Biochemist: The site on this target, a transcriptional regulator from Parasutterella, asks for two kinds of chemistry at once. One part is a greasy helix face with a tryptophan, methionines and leucines, edged by arginines. The other is a polar loop leading into a short helix that carries both acid and base. A small helical binder has to satisfy both. Here are the sequences.
Target: MRNIKTKRYVKIAMKLKHYFEKHPEISQKHLAEQLGVTPEFVSMLVTGKRTGSIEKCILIEELTNGEVTVEDLRPQNSWNKMRNNLLRRMINQ
Starting binder: QEEEEEDEGTLEAAINDAKTVFKQVKKMASMVLKKAKSGGLSKKIAKELVRDLKKFFKEQVNPLIKKFNSPALYEILKEAEEYEKEVLELLQ

A model of the two together, with the target as the first chain:
Amino acid sequence: MRNIKTKRYVKIAMKLKHYFEKHPEISQKHLAEQLGVTPEFVSMLVTGKRTGSIEKCILIEELTNGEVTVEDLRPQNSWNKMRNNLLRRMINQ
Amino acid sequence: QEEEEEDEGTLEAAINDAKTVFKQVKKMASMVLKKAKSGGLSKKIAKELVRDLKKFFKEQVNPLIKKFNSPALYEILKEAEEYEKEVLELLQ
């Protein structure tokens, strides 16, 4: 029996880590400067050791052009589930 | 050097998170209203989505209220409930 919480934690780390791998011109230090936080805080987001405020998560989503979403950073808040359900039902009418 | 807003255990952080969630709920509810008014979304589905947004808002804010028991958080919850009632009335 697998721990669902552990799987989501691993996926969060991969999403933000993957963003930096996909965009080598963008450093963790640069993102930290745009967010007004330390490079160490961004490193902790990449490893999943910290969760940012909802406002910081929204800023990250905007700065990454949607490649990293609020729910990617805060999986326990069911944010992506709510947003995806709403969009699906609005579009598929 | 270090940014204190990363310390998400404060009442101020909780108030800011609750306000942010409410702002996003209003944005999503406005999208639902606009599509329903244009005829692109049935009233039944629009009402269901608005009620789902209300549940989502409470799921995000109730733990903060239980943790801090602050009048500021209760006021935000009250404003959100009044807003949701207004949206549902517009969808009648």

Structural biologist: On the target, the greasy stretch runs from W79 through M82 and L86 to M90, with R83 and R89 beside it. The polar stretch runs from R50 to K56, with V37, T38 and F41 nearby. Everything we say about structure or binding comes from computation; none of it has been measured at the bench. The starting binder has no settled predicted pose, so its contacts can't be described.

Biochemist: First round, in the binder's N-terminal loop: Q1N and E2V. In a hypothetical where the starting design acquires both, which way would binding move?

Structural biologist: Upward, according to the prediction, so both edits are carried forward. V2 now rests against the target's V37, while N1 makes no lasting contact. A plausible reason is that valine suits a nonpolar neighbor better than a charged glutamate does. The edits came together, so neither can claim the gain.

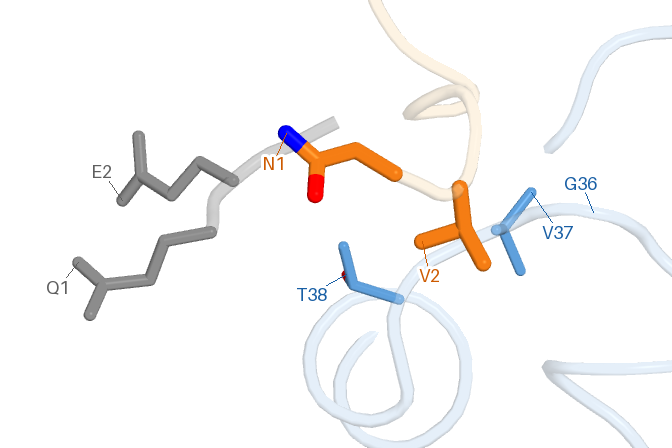
Close-up of Q1N and E2V, with the old binder laid onto the new pose, near target residues G36, V37 and T38. Dashes in these pictures mark polar contacts in a single prediction; the discussion ignores those that don't recur across predictions.

Biochemist: Next, K35N near the end of the binder's first helix and L49V in its second. If that variant were made, would it lose its grip?

Structural biologist: Yes, the model expects a looser grip, and the best design so far stays unchanged. In that design, K35's side chain hydrogen-bonds to the backbone of the target's M90, and L49 lies against L86 and R89. The variant has no dependable pose. Both replacements are smaller, which may leave less to reach the target with, but the round can't separate them.

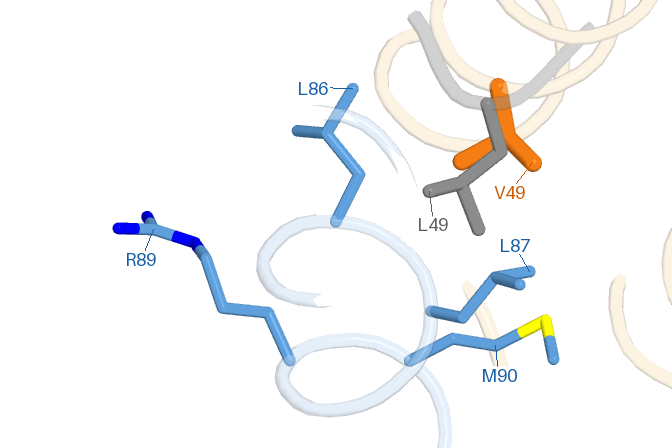
Close-up of L49V, near target residues L86, L87, R89 and M90.

Biochemist: D7E, alone, back in the N-terminal loop. Does it favor binding or disfavor it?

Structural biologist: It favors binding, by prediction, and E7 is kept. The contacts don't say why. D7 had only a marginal touch on the target's R50, and E7 has no lasting contact at all. The charge is the same and the side chain slightly longer, so I would leave the cause open.

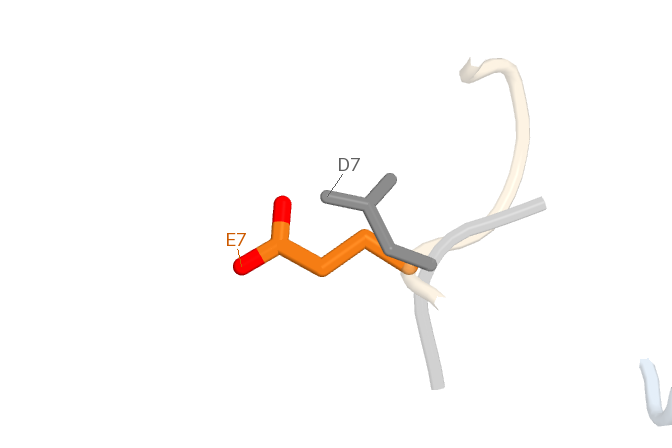
Close-up of D7E, with no target residue close enough to be drawn.

Biochemist: Now E8Y in the loop, together with L41H at the start of the second helix. Which direction for the best design so far?

Structural biologist: Sharply downward, in the prediction, so neither edit is kept. E8 had been sitting against the target's T51, and L41 against M90 and Q93. The variant's pose is not reliable enough to show what replaces those contacts. One likely factor is that tyrosine gives up a negative charge close to R50, though L41H may share the blame.

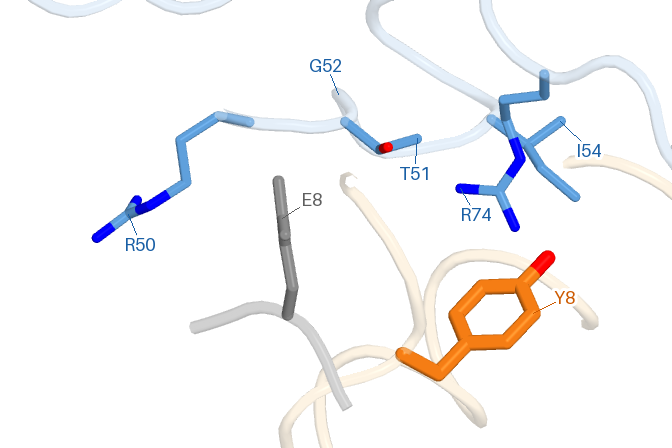
Close-up of E8Y, with the variant laid onto the earlier design's pose, near target residues R50, T51, G52, I54 and R74.

Biochemist: Three edits in this round: E5D and E6P in the loop, and L49I in the second helix. Would the variant lose its grip?

Structural biologist: No, the predicted grip tightens, and all three are carried forward. E5 had leaned on V37 and F41. D5 keeps F41, adds a salt bridge with K56, and hydrogen-bonds to S53 and to the backbones of R50 and S53. P6 gains a backbone hydrogen bond to R50. I49 keeps L86 but loses R89, and contacts from K35 and L41 to M90 also go. The new polar contacts around the loop probably outweigh those losses, but no single edit can be credited.

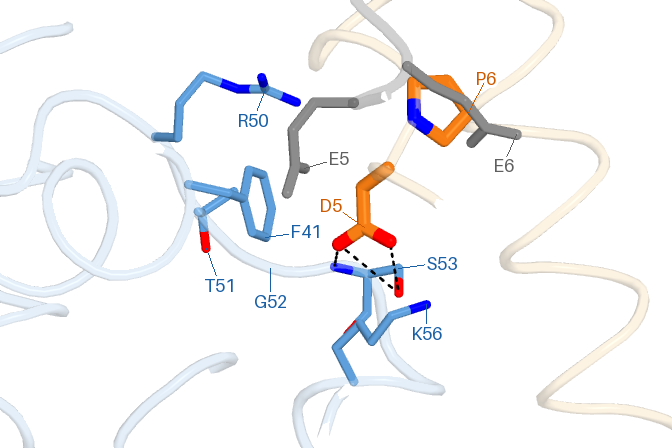
Close-up of E5D and E6P, with the old binder laid onto the new pose, near target residues F41, R50, T51, G52, S53 and K56.

Biochemist: Now T20K in the first helix, with D52A and F56L in the second. Do they favor binding?

Structural biologist: They strongly disfavor it, the model says, and all three are dropped. T20 had been packed against the target's I54 and E55, while D52 and F56 both met M82. No trustworthy pose remains. Alanine and leucine are smaller than the residues they replace, so M82 may be less well covered, but T20K could matter just as much.

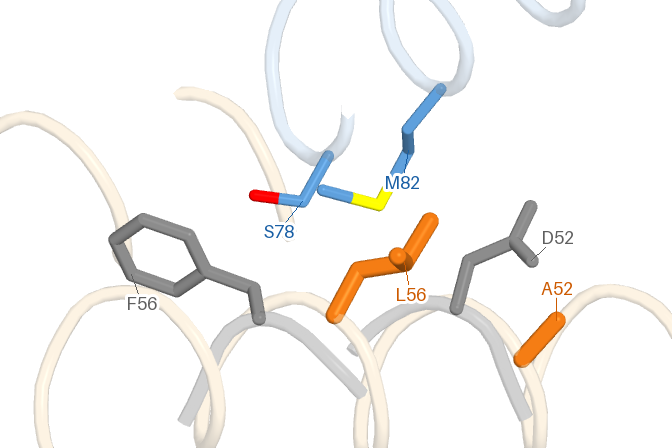
Close-up of D52A and F56L, with the variant laid onto the earlier design's pose, near target residues S78 and M82.

Biochemist: E4F in the loop and D17L in the first helix. Where would binding go?

Structural biologist: Down, and by a large predicted margin; the best design so far keeps E4 and D17. E4 had lain against the target's F41. D17 had paired its charge with R74 and hydrogen-bonded to the backbone of I54. Leucine can do neither, which is a reasonable explanation, although E4F was changed in the same round.

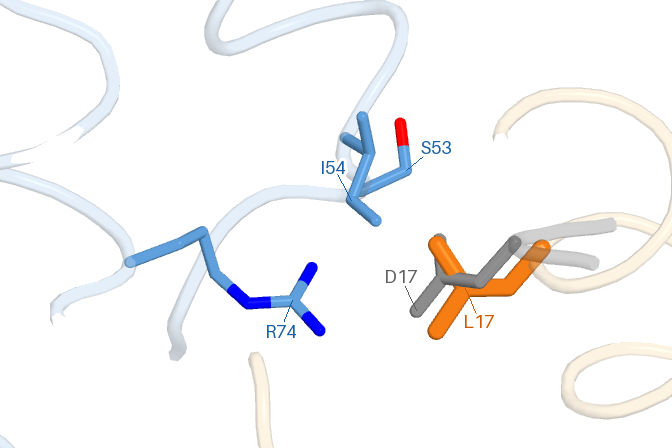
Close-up of D17L, with the variant laid onto the earlier design's pose, near target residues S53, I54 and R74.

Biochemist: N16K, next door in the first helix, and S42K in the second. If made, would this variant hold on less well?

Structural biologist: No, it is expected to hold on better, and both lysines are carried forward. N16 had no lasting contact. K16 forms a salt bridge with the target's E55 and packs on S53, despite lying close to the like-charged K56. The attraction to E55 probably helps. K42 touches nothing steadily, so its share is unknown.

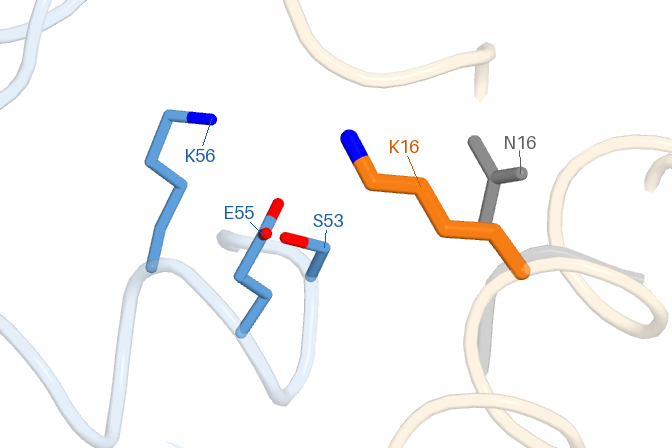
Close-up of N16K, near target residues S53, E55 and K56.

Biochemist: E4V in the loop with T20K in the first helix. Favorable or not?

Structural biologist: Unfavorable, and severely so in the prediction; neither is kept. E4 had been hydrogen-bonding to T38, through both its side chain and its backbone, and packing on V37 and F41. T20 was still against I54 and E55. Valine's side chain can't make those hydrogen bonds, which may explain part of the loss. T20K has now appeared in two steep drops, each time in company.

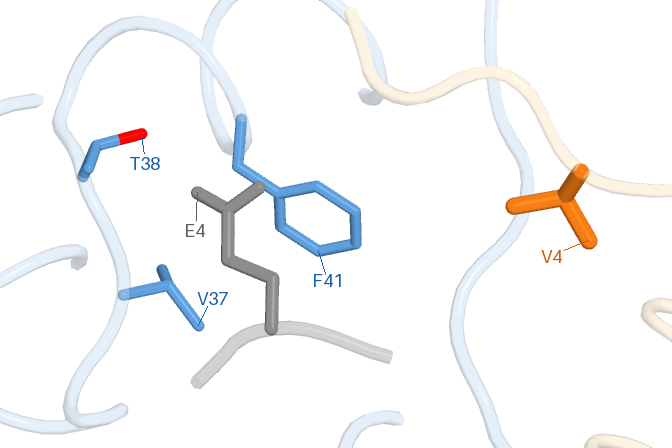
Close-up of E4V, with the variant laid onto the earlier design's pose, near target residues V37, T38 and F41.

Biochemist: F56Q, a single edit in the second helix. Which way would the best design so far move?

Structural biologist: Downward, by prediction, so F56 stays. Here the effect belongs to one edit. F56 had packed on both W79 and M82 of the target, and Q56 keeps only M82. The likely reason is that a polar amide is a poorer partner for tryptophan than an aromatic ring. Neighboring contacts shift too: V25 loses M82 and V32 loses R89, while V21 and Q60 pick up M82.

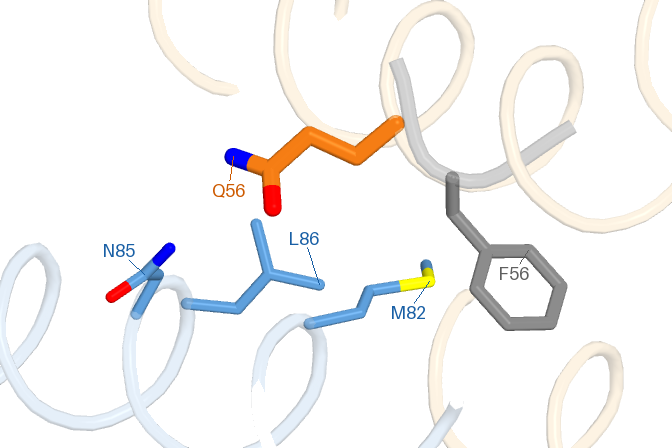
Close-up of F56Q, with the old binder laid onto the new pose, near target residues M82, N85 and L86.

Biochemist: D5E, which restores the original residue, and Q24E in the first helix. Would the grip weaken?

Structural biologist: No, it is predicted to strengthen, and both glutamates are carried forward. E5 keeps its hydrogen bonds to R50 and S53 and its packing on F41. It gives up D5's salt bridge with K56, but E3 now forms one there. A36 also gains a backbone hydrogen bond to Q93. E24 stays on I58 and W79, just as Q24 did. The extra acid reaching K56 may help, though the two edits can't be separated.

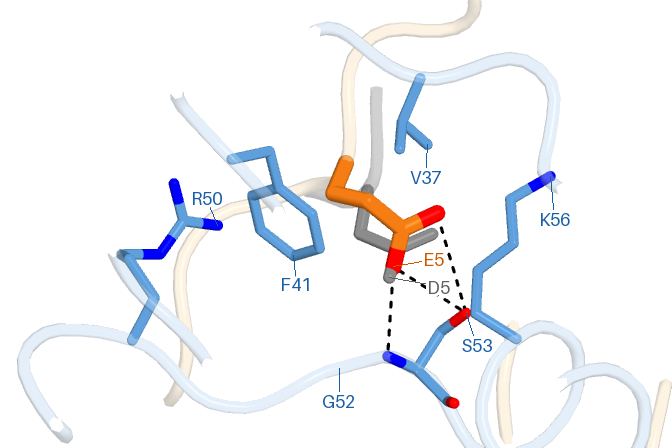
Close-up of D5E, near target residues V37, F41, R50, G52, S53 and K56.

Biochemist: E5D again, this time with E12P and V25L, both in the first helix. Does that combination favor binding?

Structural biologist: It disfavors binding in the model, and none of it is kept. D5 regains its salt bridge with K56, but E3 loses its own, and A36 loses Q93. L25 adds R83 to its contacts with W79 and M82, while position 12 touches nothing before or after. Local gains evidently don't settle the matter, and the contacts don't show which edit is responsible.

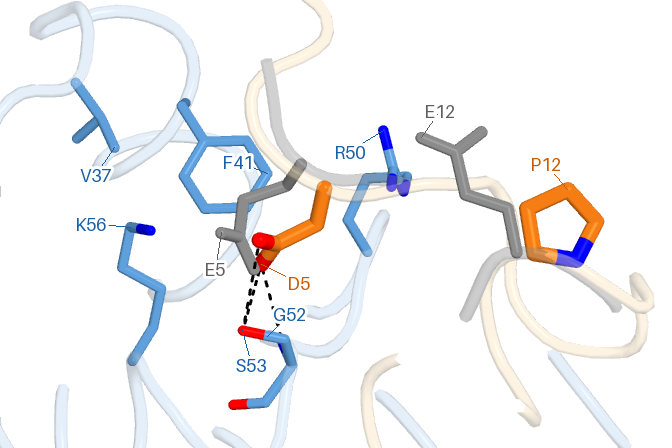
Close-up of E5D and E12P, near target residues V37, F41, R50, G52, S53 and K56.

Biochemist: E5D with V21I in the first helix. Which direction?

Structural biologist: Downward again, most likely, so E5 and V21 remain. D5 pairs with K56 but now lies near the like-charged E55, and its backbone hydrogen bond to R50 disappears. E3 again loses K56. I21 actually adds I54 to its contact with W79. The changed charge pattern around the loop may be the cost, but V21I is not cleared.

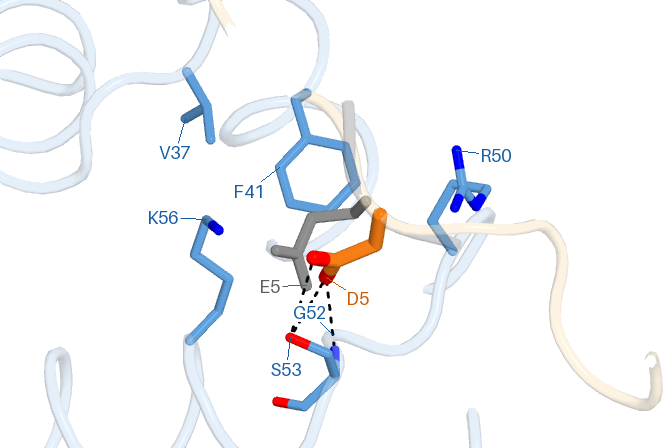
Close-up of E5D, near target residues V37, F41, R50, G52, S53 and K56.

Biochemist: K35P in the first helix and D52T in the second. Would this one lose its grip?

Structural biologist: Yes, the computed grip loosens, and both edits are dropped. Their own contacts hardly change: position 35 still just grazes Q93, and position 52 still packs on M82. The visible difference is at E8, which loses its salt bridge with R50 and hydrogen-bonds to T51 instead. Losing that charge pairing could account for the result, but the contacts don't show how either edit would cause it.

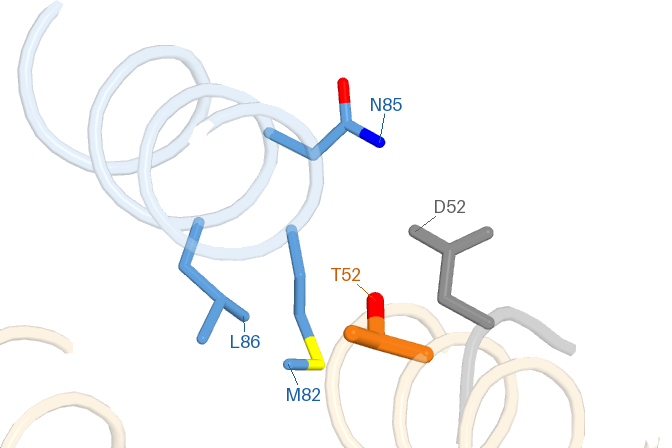
Close-up of D52T, near target residues M82, N85 and L86.

Biochemist: E7D in the loop, D17Y in the first helix, I49L in the second. Good or bad for binding?

Structural biologist: Bad, and by a wide margin in the prediction; the best design so far is unchanged. D17 had its salt bridge with R74 and its hydrogen bond to the backbone of I54, while I49 was on L86 and E7 barely met R50. The variant's pose can't be trusted. Tyrosine has no negative charge for R74, a likely contributor, with two other edits alongside.

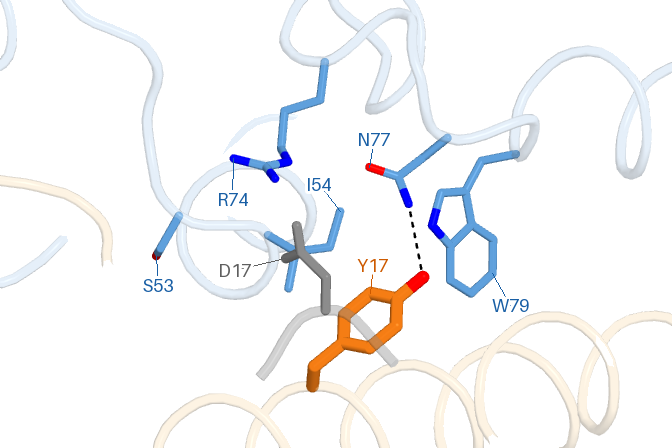
Close-up of D17Y, near target residues S53, I54, R74, N77 and W79.

Biochemist: E8G in the loop and L53K in the second helix. Where does binding go?

Structural biologist: Steeply downward, the model predicts, and neither edit is adopted. E8 had formed a salt bridge with R50 and hydrogen-bonded to the backbone of T51. Glycine has no side chain to do either, which probably hurts. L53 only brushed M82, but placing a lysine there could also matter.

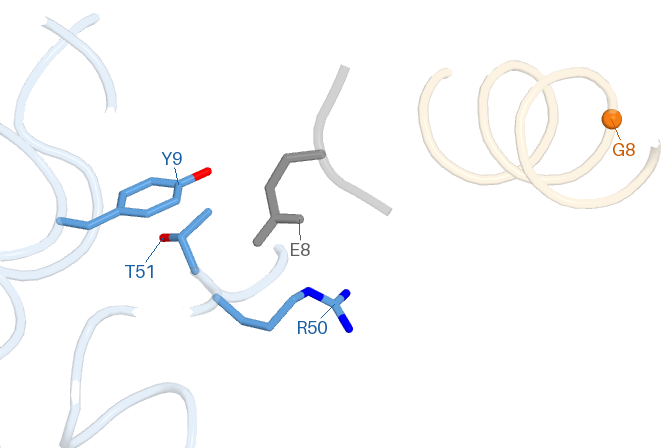
Close-up of E8G, with the variant laid onto the earlier design's pose, near target residues Y9, R50 and T51.

Biochemist: So which design stands at the end?

Structural biologist: The one that came out of the D5E and Q24E round. Compared with the start, it carries Q1N, E2V, E6P, D7E, N16K, Q24E, S42K and L49I, with E5 back to its original identity. It is predicted to bind far better than the start, and its modelled interface is well defined.
Final binder: NVEEEPEEGTLEAAIKDAKTVFKEVKKMASMVLKKAKSGGLKKKIAKEIVRDLKKFFKEQVNPLIKKFNSPALYEILKEAEEYEKEVLELLQ

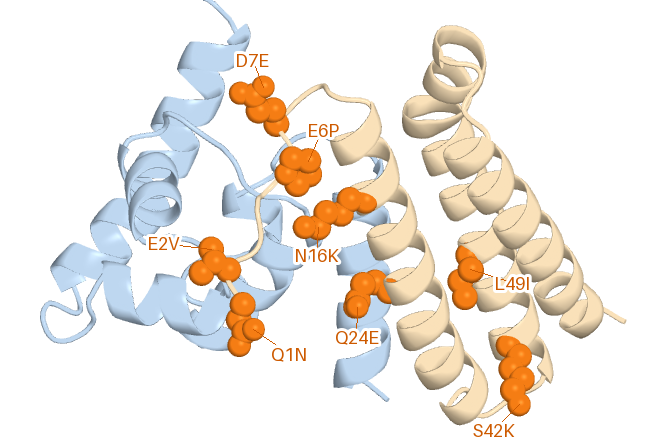
The whole final complex, with the target in pale blue, the binder in pale orange, and the side chains that differ from the start as orange spheres.

Biochemist: What does this target want from a binder?

Structural biologist: The predictions favor acids in the binder's loop and early first helix, where the target is basic: E3 for K56, E8 for R50, D17 for R74. Replacing E8 or D17 with an uncharged residue always came with a steep predicted loss, though never as a lone edit. E4 follows the same pattern with F and V. At position 5 both acids make good contacts, but the later rounds lean toward E. K16 suits E55, while a lysine at position 20 is best avoided.

Against the greasy helix, the binder needs nonpolar side chains: V21, V25 and M28 around W79, and I49 on L86. F56 is the clearest case, because swapping it for Q was tested alone and lowered predicted binding. V2 plays a similar nonpolar role at V37. D52 is worth keeping too, since A and T both appeared in losing rounds, but always with other edits. The broad advice is to match charge at the loop, keep the helix face greasy with an aromatic at 56, and not to judge an edit by its own contacts alone.